Minibinder replacements against a Flavobacteriaceae beta-barrel protein

The target is an outer membrane protein beta-barrel domain-containing protein from Flavobacteriaceae.

Target sequence: MKKLLLLSFCFLSFSFINAQGQASVEDGLLSINILTPGLEYEFGLTNSSTLDLRAGTGFAYRKNSFDEGFGVYPIFNVQYRYYYNLEKRLEKGKNINNNSANYIALSGAVQAGKPIIGDLEYNEGYFGAIGPVWGLQRYYGGGFKLDLNLGAGYGFNESGESFFSPLIGLRLGWRLSN

Starting binder: DIKDEYKKLIKESVKLLEKVLKKGGNPAAAAAAKRLKTALSEIASSDDDDDDEEEIYRALFRSLLQLIIAIAADD

Modelled complex:
Amino acid sequence: MKKLLLLSFCFLSFSFINAQGQASVEDGLLSINILTPGLEYEFGLTNSSTLDLRAGTGFAYRKNSFDEGFGVYPIFNVQYRYYYNLEKRLEKGKNINNNSANYIALSGAVQAGKPIIGDLEYNEGYFGAIGPVWGLQRYYGGGFKLDLNLGAGYGFNESGESFFSPLIGLRLGWRLSN
Amino acid sequence: DIKDEYKKLIKESVKLLEKVLKKGGNPAAAAAAKRLKTALSEIASSDDDDDDEEEIYRALFRSLLQLIIAIAADD
């Protein structure tokens, strides 16, 4: 009886704390990326965690004494993000709208080796990487997005080769959903 | 020319970032964004000169780190 009552009290206390203006990620956040053109959708899983989905592009350029080529390649990127400073930013009066905070994430990406625009083809049909990243996201006036992440992970290609892969991301864009 | 259009995209994107950071009261971040714009533009137009290439990549990484530090310090 006493243990059951204590458990109920802890449950109520937890609920009470969560109800008093707890900072939370957005339910859904659609944006475009302009530096690496594409679409991005980030949706909330908990008050502090999200799943971020990006379908976009990379650009590669090569020039040698015989030829010049370029390519725009499809990239799909998934990140499981945990925003660890939403509460502290809110307490300091900082903007937390649109998940404007710092995060840690597990990041995975796959890039095609064949371009959708241009003629520069790689030998591999795809390249991928997965690993932890640290990052920050900021939204500014007009819905302008800055998203930076750094990390390292396990890289792989279609041939089954494995390698160390630095994970460096810079995303600039705009929120589409208002 | 595709290279020229991509170079223009880089410049305009980072110029907008620089403007937004300045307007938001973070001149250190805006200065880092300006250096990042320069470094990215040089990479997009870079020749096969190895000496220049190494300095450009070093400037890029330095600018990116300075941008991260300036934004994180504003927390």

All structures and binding outcomes here are computed predictions, with no measurements behind them.

Trial 1 makes the binder replacements L9P and L67R. Predicted call: far worse than the parent, here the starting design. L9 in helix 1 rests on target I34, and L67 in helix 3 on target L148, but the variant cannot be placed reliably. Proline may disrupt the helix and arginine may bring charge into a nonpolar contact; either could suffice.

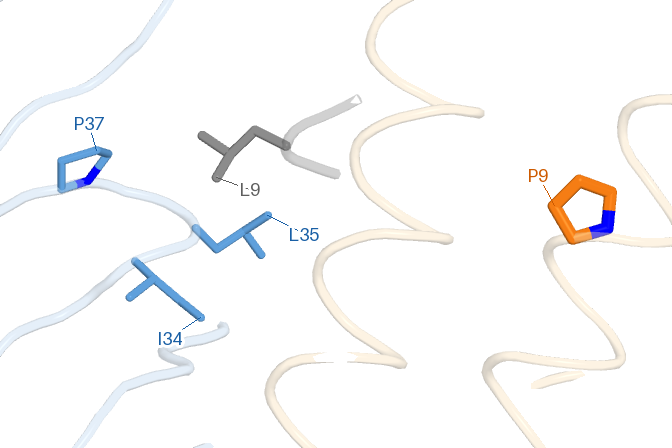
L9P overlaid on the parent's pose near target I34, L35 and P37, with the old side chain gray, the new one orange and target residues blue. These views use one predicted model apiece and draw its polar contacts as dashes; the discussion ignores those that don't recur across predictions.

Trial 2, L21N, is predicted to lower affinity sharply. The helix 1 leucine lies against target Y140, and with asparagine no dependable complex emerges. A small polar amide is probably a poor substitute for hydrocarbon beside this ring.

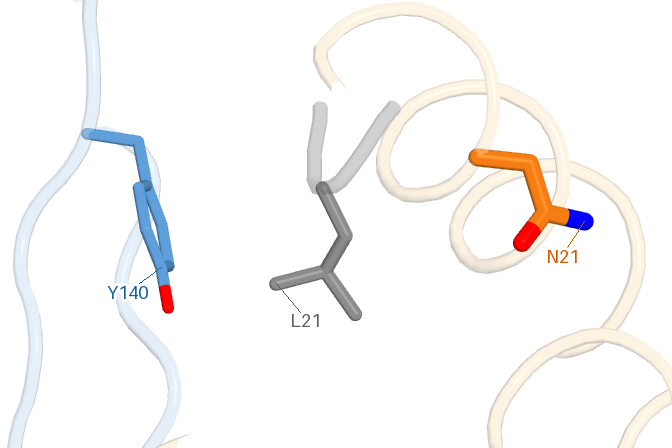
L21N overlaid on the parent's pose beside target Y140.

Trial 3 is K3M. Direction of computed binding: upward. The lysine, early in helix 1, has no lasting partner, whereas methionine settles on target F59 and Y61, probably because a flexible, uncharged chain suits these aromatic rings. Binder L9 also gains target L35, and binder L64 and L65 reach target L150. K3M is carried forward.

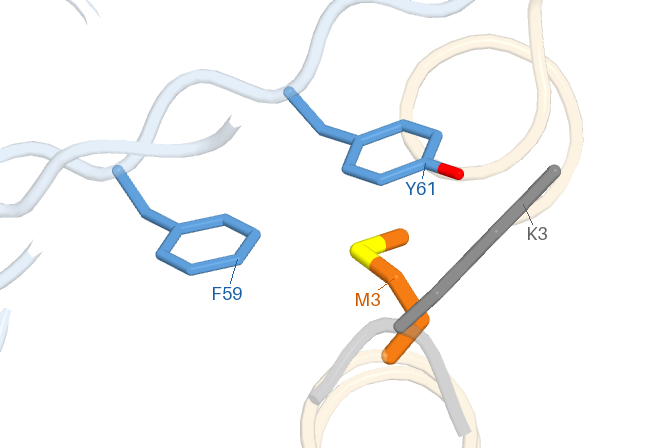
K3M with target F59 and Y61.

Trial 4 combines D48Q and D75K, which according to the model greatly decrease binding. Binder loop residue D48 forms a salt bridge with target R62 and a backbone hydrogen bond with target K63. The binder's terminal D75 forms salt bridges with target R89 and R138 and hydrogen bonds with target N85, N102 and K92. The variant has no trustworthy placement. Reversing a charge beside arginines is a plausible cause, but so is neutralizing D48.

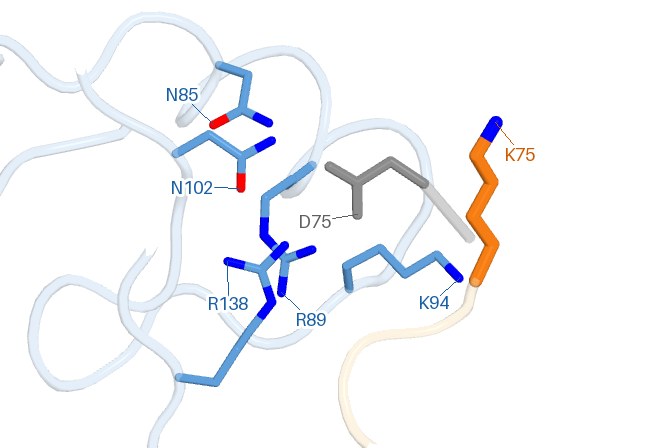
D75K overlaid on the parent's pose among target N85, R89, K94, N102 and R138.

Trial 5 gives the Y6F variant, predicted to associate far less readily than the parent. Y6 in helix 1 touches target F59 and hydrogen-bonds to the backbone of target L35. Phenylalanine lacks the hydroxyl for that bond, which may partly explain why the binding mode becomes uncertain.

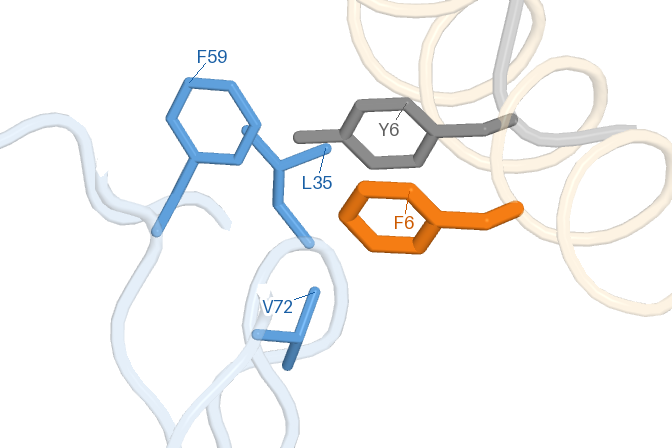
Y6F with target L35, F59 and V72.

In trial 6, L21E, modelled affinity probably sinks far below the parent's. L21 now only grazes target Y140, yet glutamate leaves no convincing complex. Together with L21N, this suggests that the position needs nonpolar character more than its light contact implies.

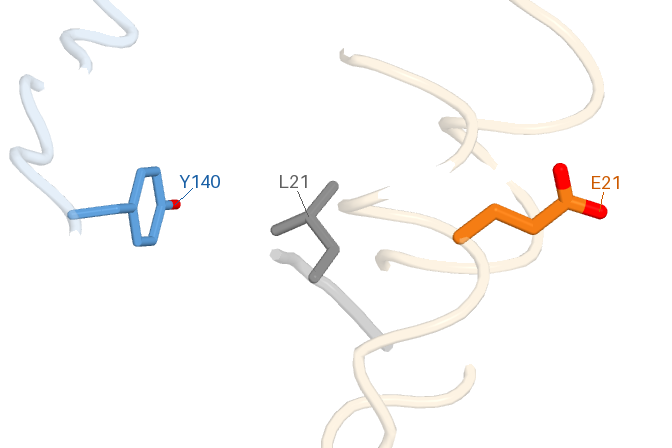
L21E overlaid on the parent's pose beside target Y140.

Trial 7 pairs D74N with D75Y. Predicted call: far worse. D74, ending helix 3, bonds through its backbone to target K94, while D75 pairs with target R89 and R138. The variant is not docked reliably. Removing both carboxylates probably spoils the match to this basic patch, though their shares cannot be separated.

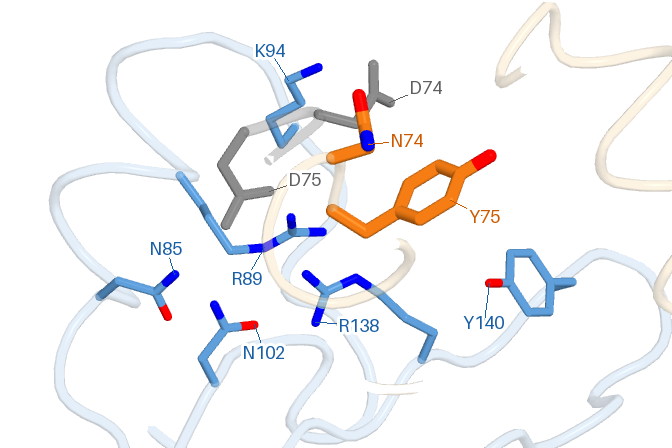
D74N and D75Y overlaid on the parent's pose near target R89, K94 and R138.

Trial 8, L9K with D75E, is computed to be strongly affinity-lowering. In the parent, L9 covers target I34 and L35 and D75 holds its polar network; the variant's position is unresolved. Lysine puts charge on a greasy patch, and glutamate keeps its charge but may be too long for the network. Either could be responsible.

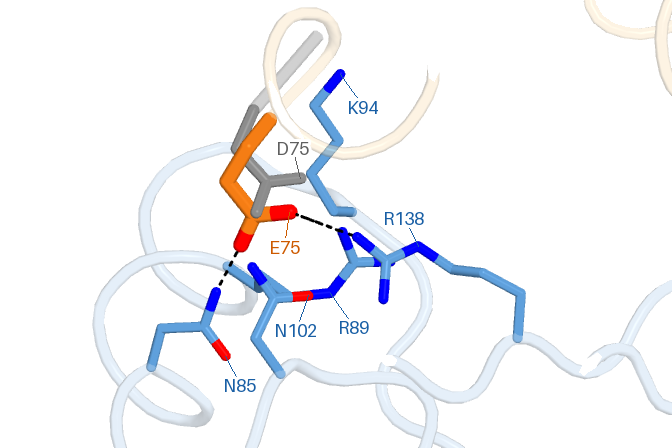
D75E with target N85, R89, K94, N102 and R138.

Trial 9 introduces G24N and A72L. Direction of computed binding: steeply upward. G24 in helix 1 has no stable contact, but asparagine lies against target Y140. A72 in helix 3 only brushes target N102, W134 and L136, while leucine sits firmly on W134. Binder S13 and L21 regain target I34 and Y140 respectively, although Y6 loses its hydrogen bond and L9 loosens. Both larger side chains plausibly fill space at the interface, and neither can take sole credit. Both join the parent.

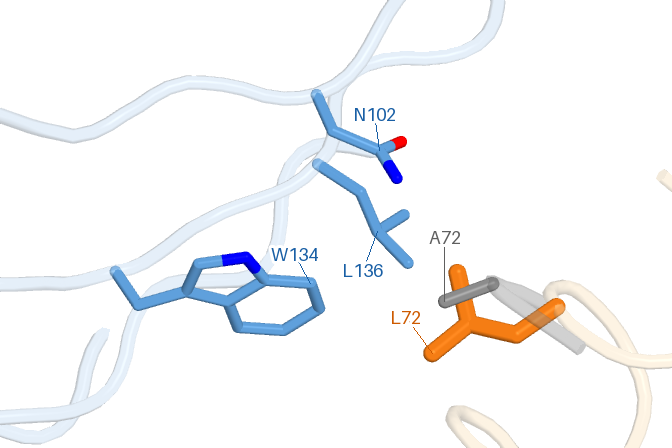
A72L with target N102, W134 and L136.

Trial 10 is L9W, which according to the model increases binding. Leucine by now only skims target I34 and L35. Tryptophan presses on I34 and hydrogen-bonds to its backbone, and binder L17 picks up target L172. The indole appears to suit this target loop by offering both a broad nonpolar face and a hydrogen bond donor. L9W is kept.

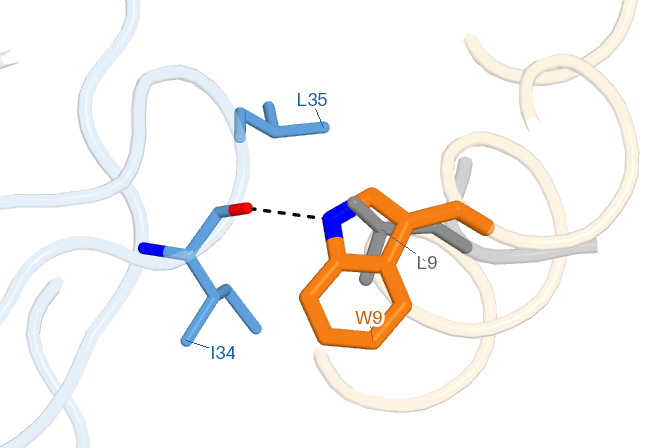
L9W with target I34 and L35.

Trial 11 gives a variant with Y6F and I43Y, predicted to associate about as readily as the parent. F6 keeps the contact with target F59, and position 43 in helix 2 has no persistent partner before or after. Y6 has no hydrogen bond to lose in this parent, which may explain the contrast with trial 5. Neither replacement is kept.

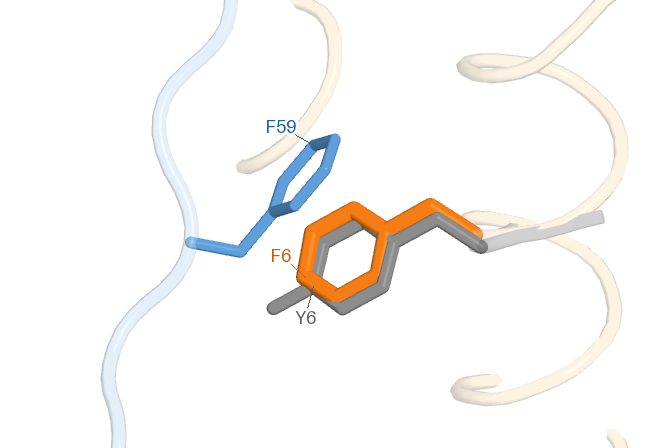
Y6F with target F59.

In trial 12, L17F with L67V, modelled affinity probably falls far below the parent's. F17 in helix 1 retains leucine's partners, target F144, L146 and L172, but the shorter V67 scarcely reaches target L148. Contacts also shift near the binder's N-terminus, where M3 trades target Y61 for F70. Lost packing at 67 is a likely contributor, though the bulkier F17 could also displace helix 1.

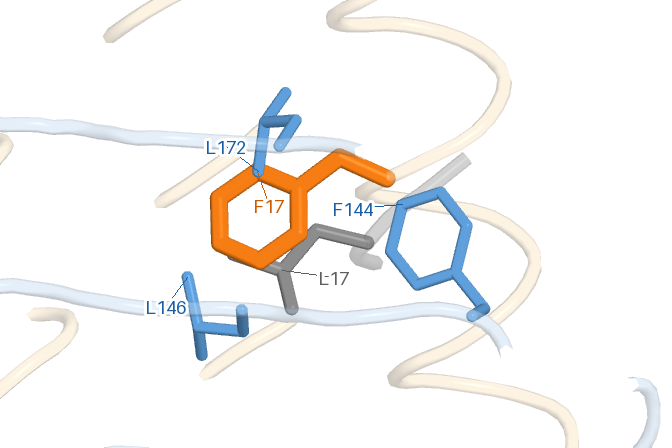
L17F with target F144, L146 and L172.

Trial 13 makes Y6F alone on the current parent. Predicted call: worse. Either ring rests on target F59, and binder W9 even adds target P37, so the contacts do not explain the decline. Across its three trials, phenylalanine never improves on tyrosine, but the cost varies with the surrounding sequence.

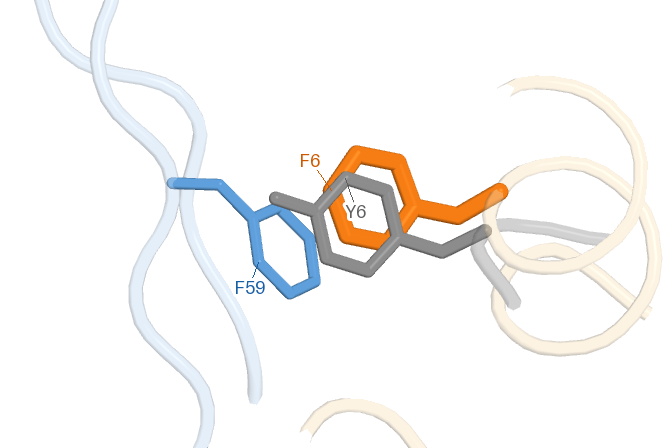
Y6F beside target F59.

Trial 14, L67Y, is predicted to lower affinity severely. Leucine meets target L148, whereas the tyrosine variant finds no credible bound arrangement. A large ring with a polar tip may not fit here. The earlier arginine and valine variants are consistent with a preference for leucine, though both carried a second replacement.

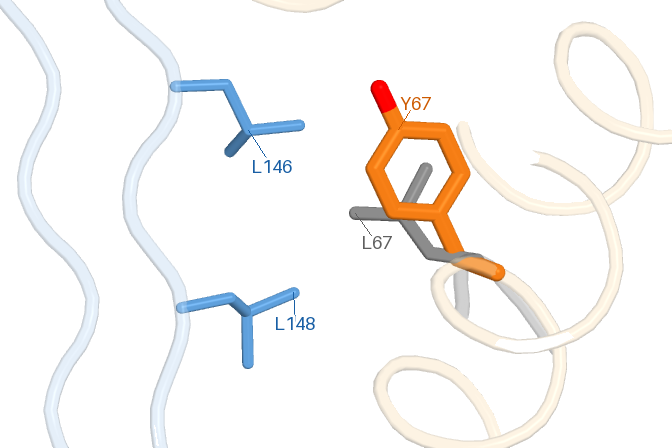
L67Y overlaid on the parent's pose near target L146 and L148.

Trial 15 is I43Y alone. Change in computed binding: essentially none. Neither side chain engages the target steadily, suggesting that this helix 2 position lies outside the interface. The parent keeps isoleucine.

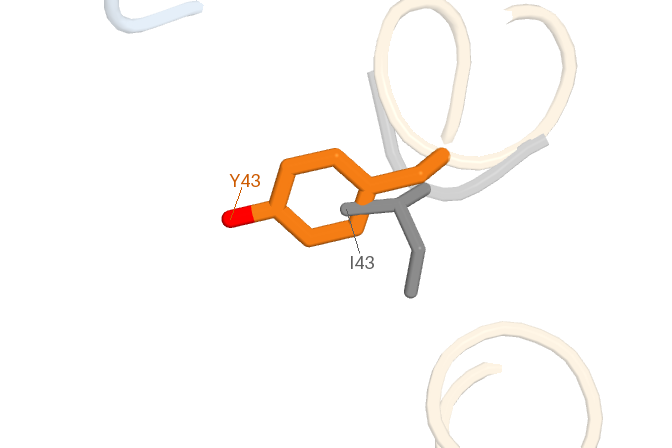
I43Y, with no target residue near enough to draw.

Trial 16 combines M3V and I68Y, which according to the model greatly decrease binding. M3 lies on target F59 and Y61, and I68 in helix 3 nestles among target W134, L148 and L150. The variant cannot be positioned with confidence. Valine may be too short for the aromatic pair, or tyrosine too large for its site; the trial does not distinguish them.

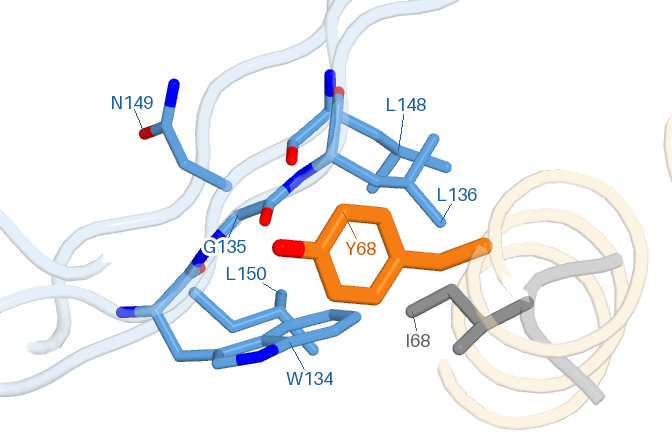
I68Y overlaid on the parent's pose near target W134, L136, L148 and L150.

Trial 17 gives the L21Y variant, predicted to associate less readily than the parent. Tyrosine keeps the contact with target Y140 and adds a hydrogen bond to it. Despite some gains elsewhere, binder W9, L17 and N24 lose their packing against target I34, L172 and Y140 respectively. The larger ring may unseat helix 1, costing more than the new bond returns. Leucine stays.

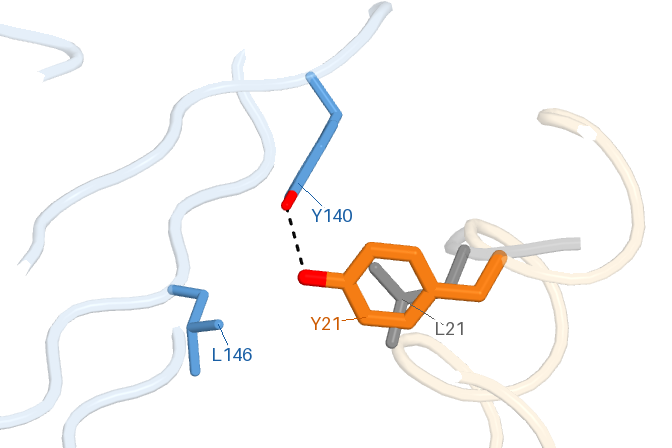
L21Y with target Y140 and L146.

The best design overall carries K3M, L9W, G24N and A72L. Its interface is modelled with confidence, and it is predicted to bind far better than the start.

Final binder: DIMDEYKKWIKESVKLLEKVLKKNGNPAAAAAAKRLKTALSEIASSDDDDDDEEEIYRALFRSLLQLIIAILADD

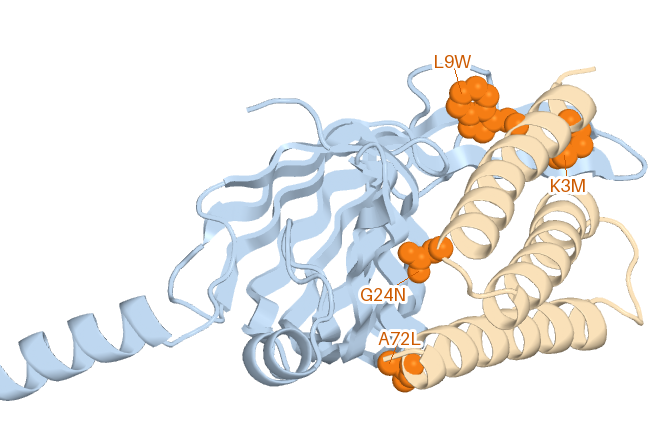
The whole final complex, with the target pale blue, the binder pale orange and side chains that differ from the start as orange spheres.

For this target, the predictions favor a long, mostly nonpolar face built from binder helices 1 and 3, ending in an acidic tail. Early in helix 1, they favor methionine at 3 against target F59 and Y61, tyrosine at 6 beside target F59, and tryptophan at 9 on target I34. Binder L16, L17, V20 and L21 cover the patch around target Y140 and F144, with leucine preferred at 21 over polar, charged and aromatic alternatives. In helix 3, the aliphatic L64, L67, I68 and I71 cover target W134, L136, L148 and L150. Binder N24 and L72 extend the face and are supported as a pair. Binder D75 meets target R89 and R138, and every variant that replaces it fares far worse, though always with a second change.

The predicted gains come from giving loosely engaged positions a side chain that reaches the target. The predictions argue against putting charge or proline on the nonpolar face, resizing aliphatic residues that already fit, removing the hydroxyl of binder Y6, and disturbing the binder aspartates that face the target's arginines.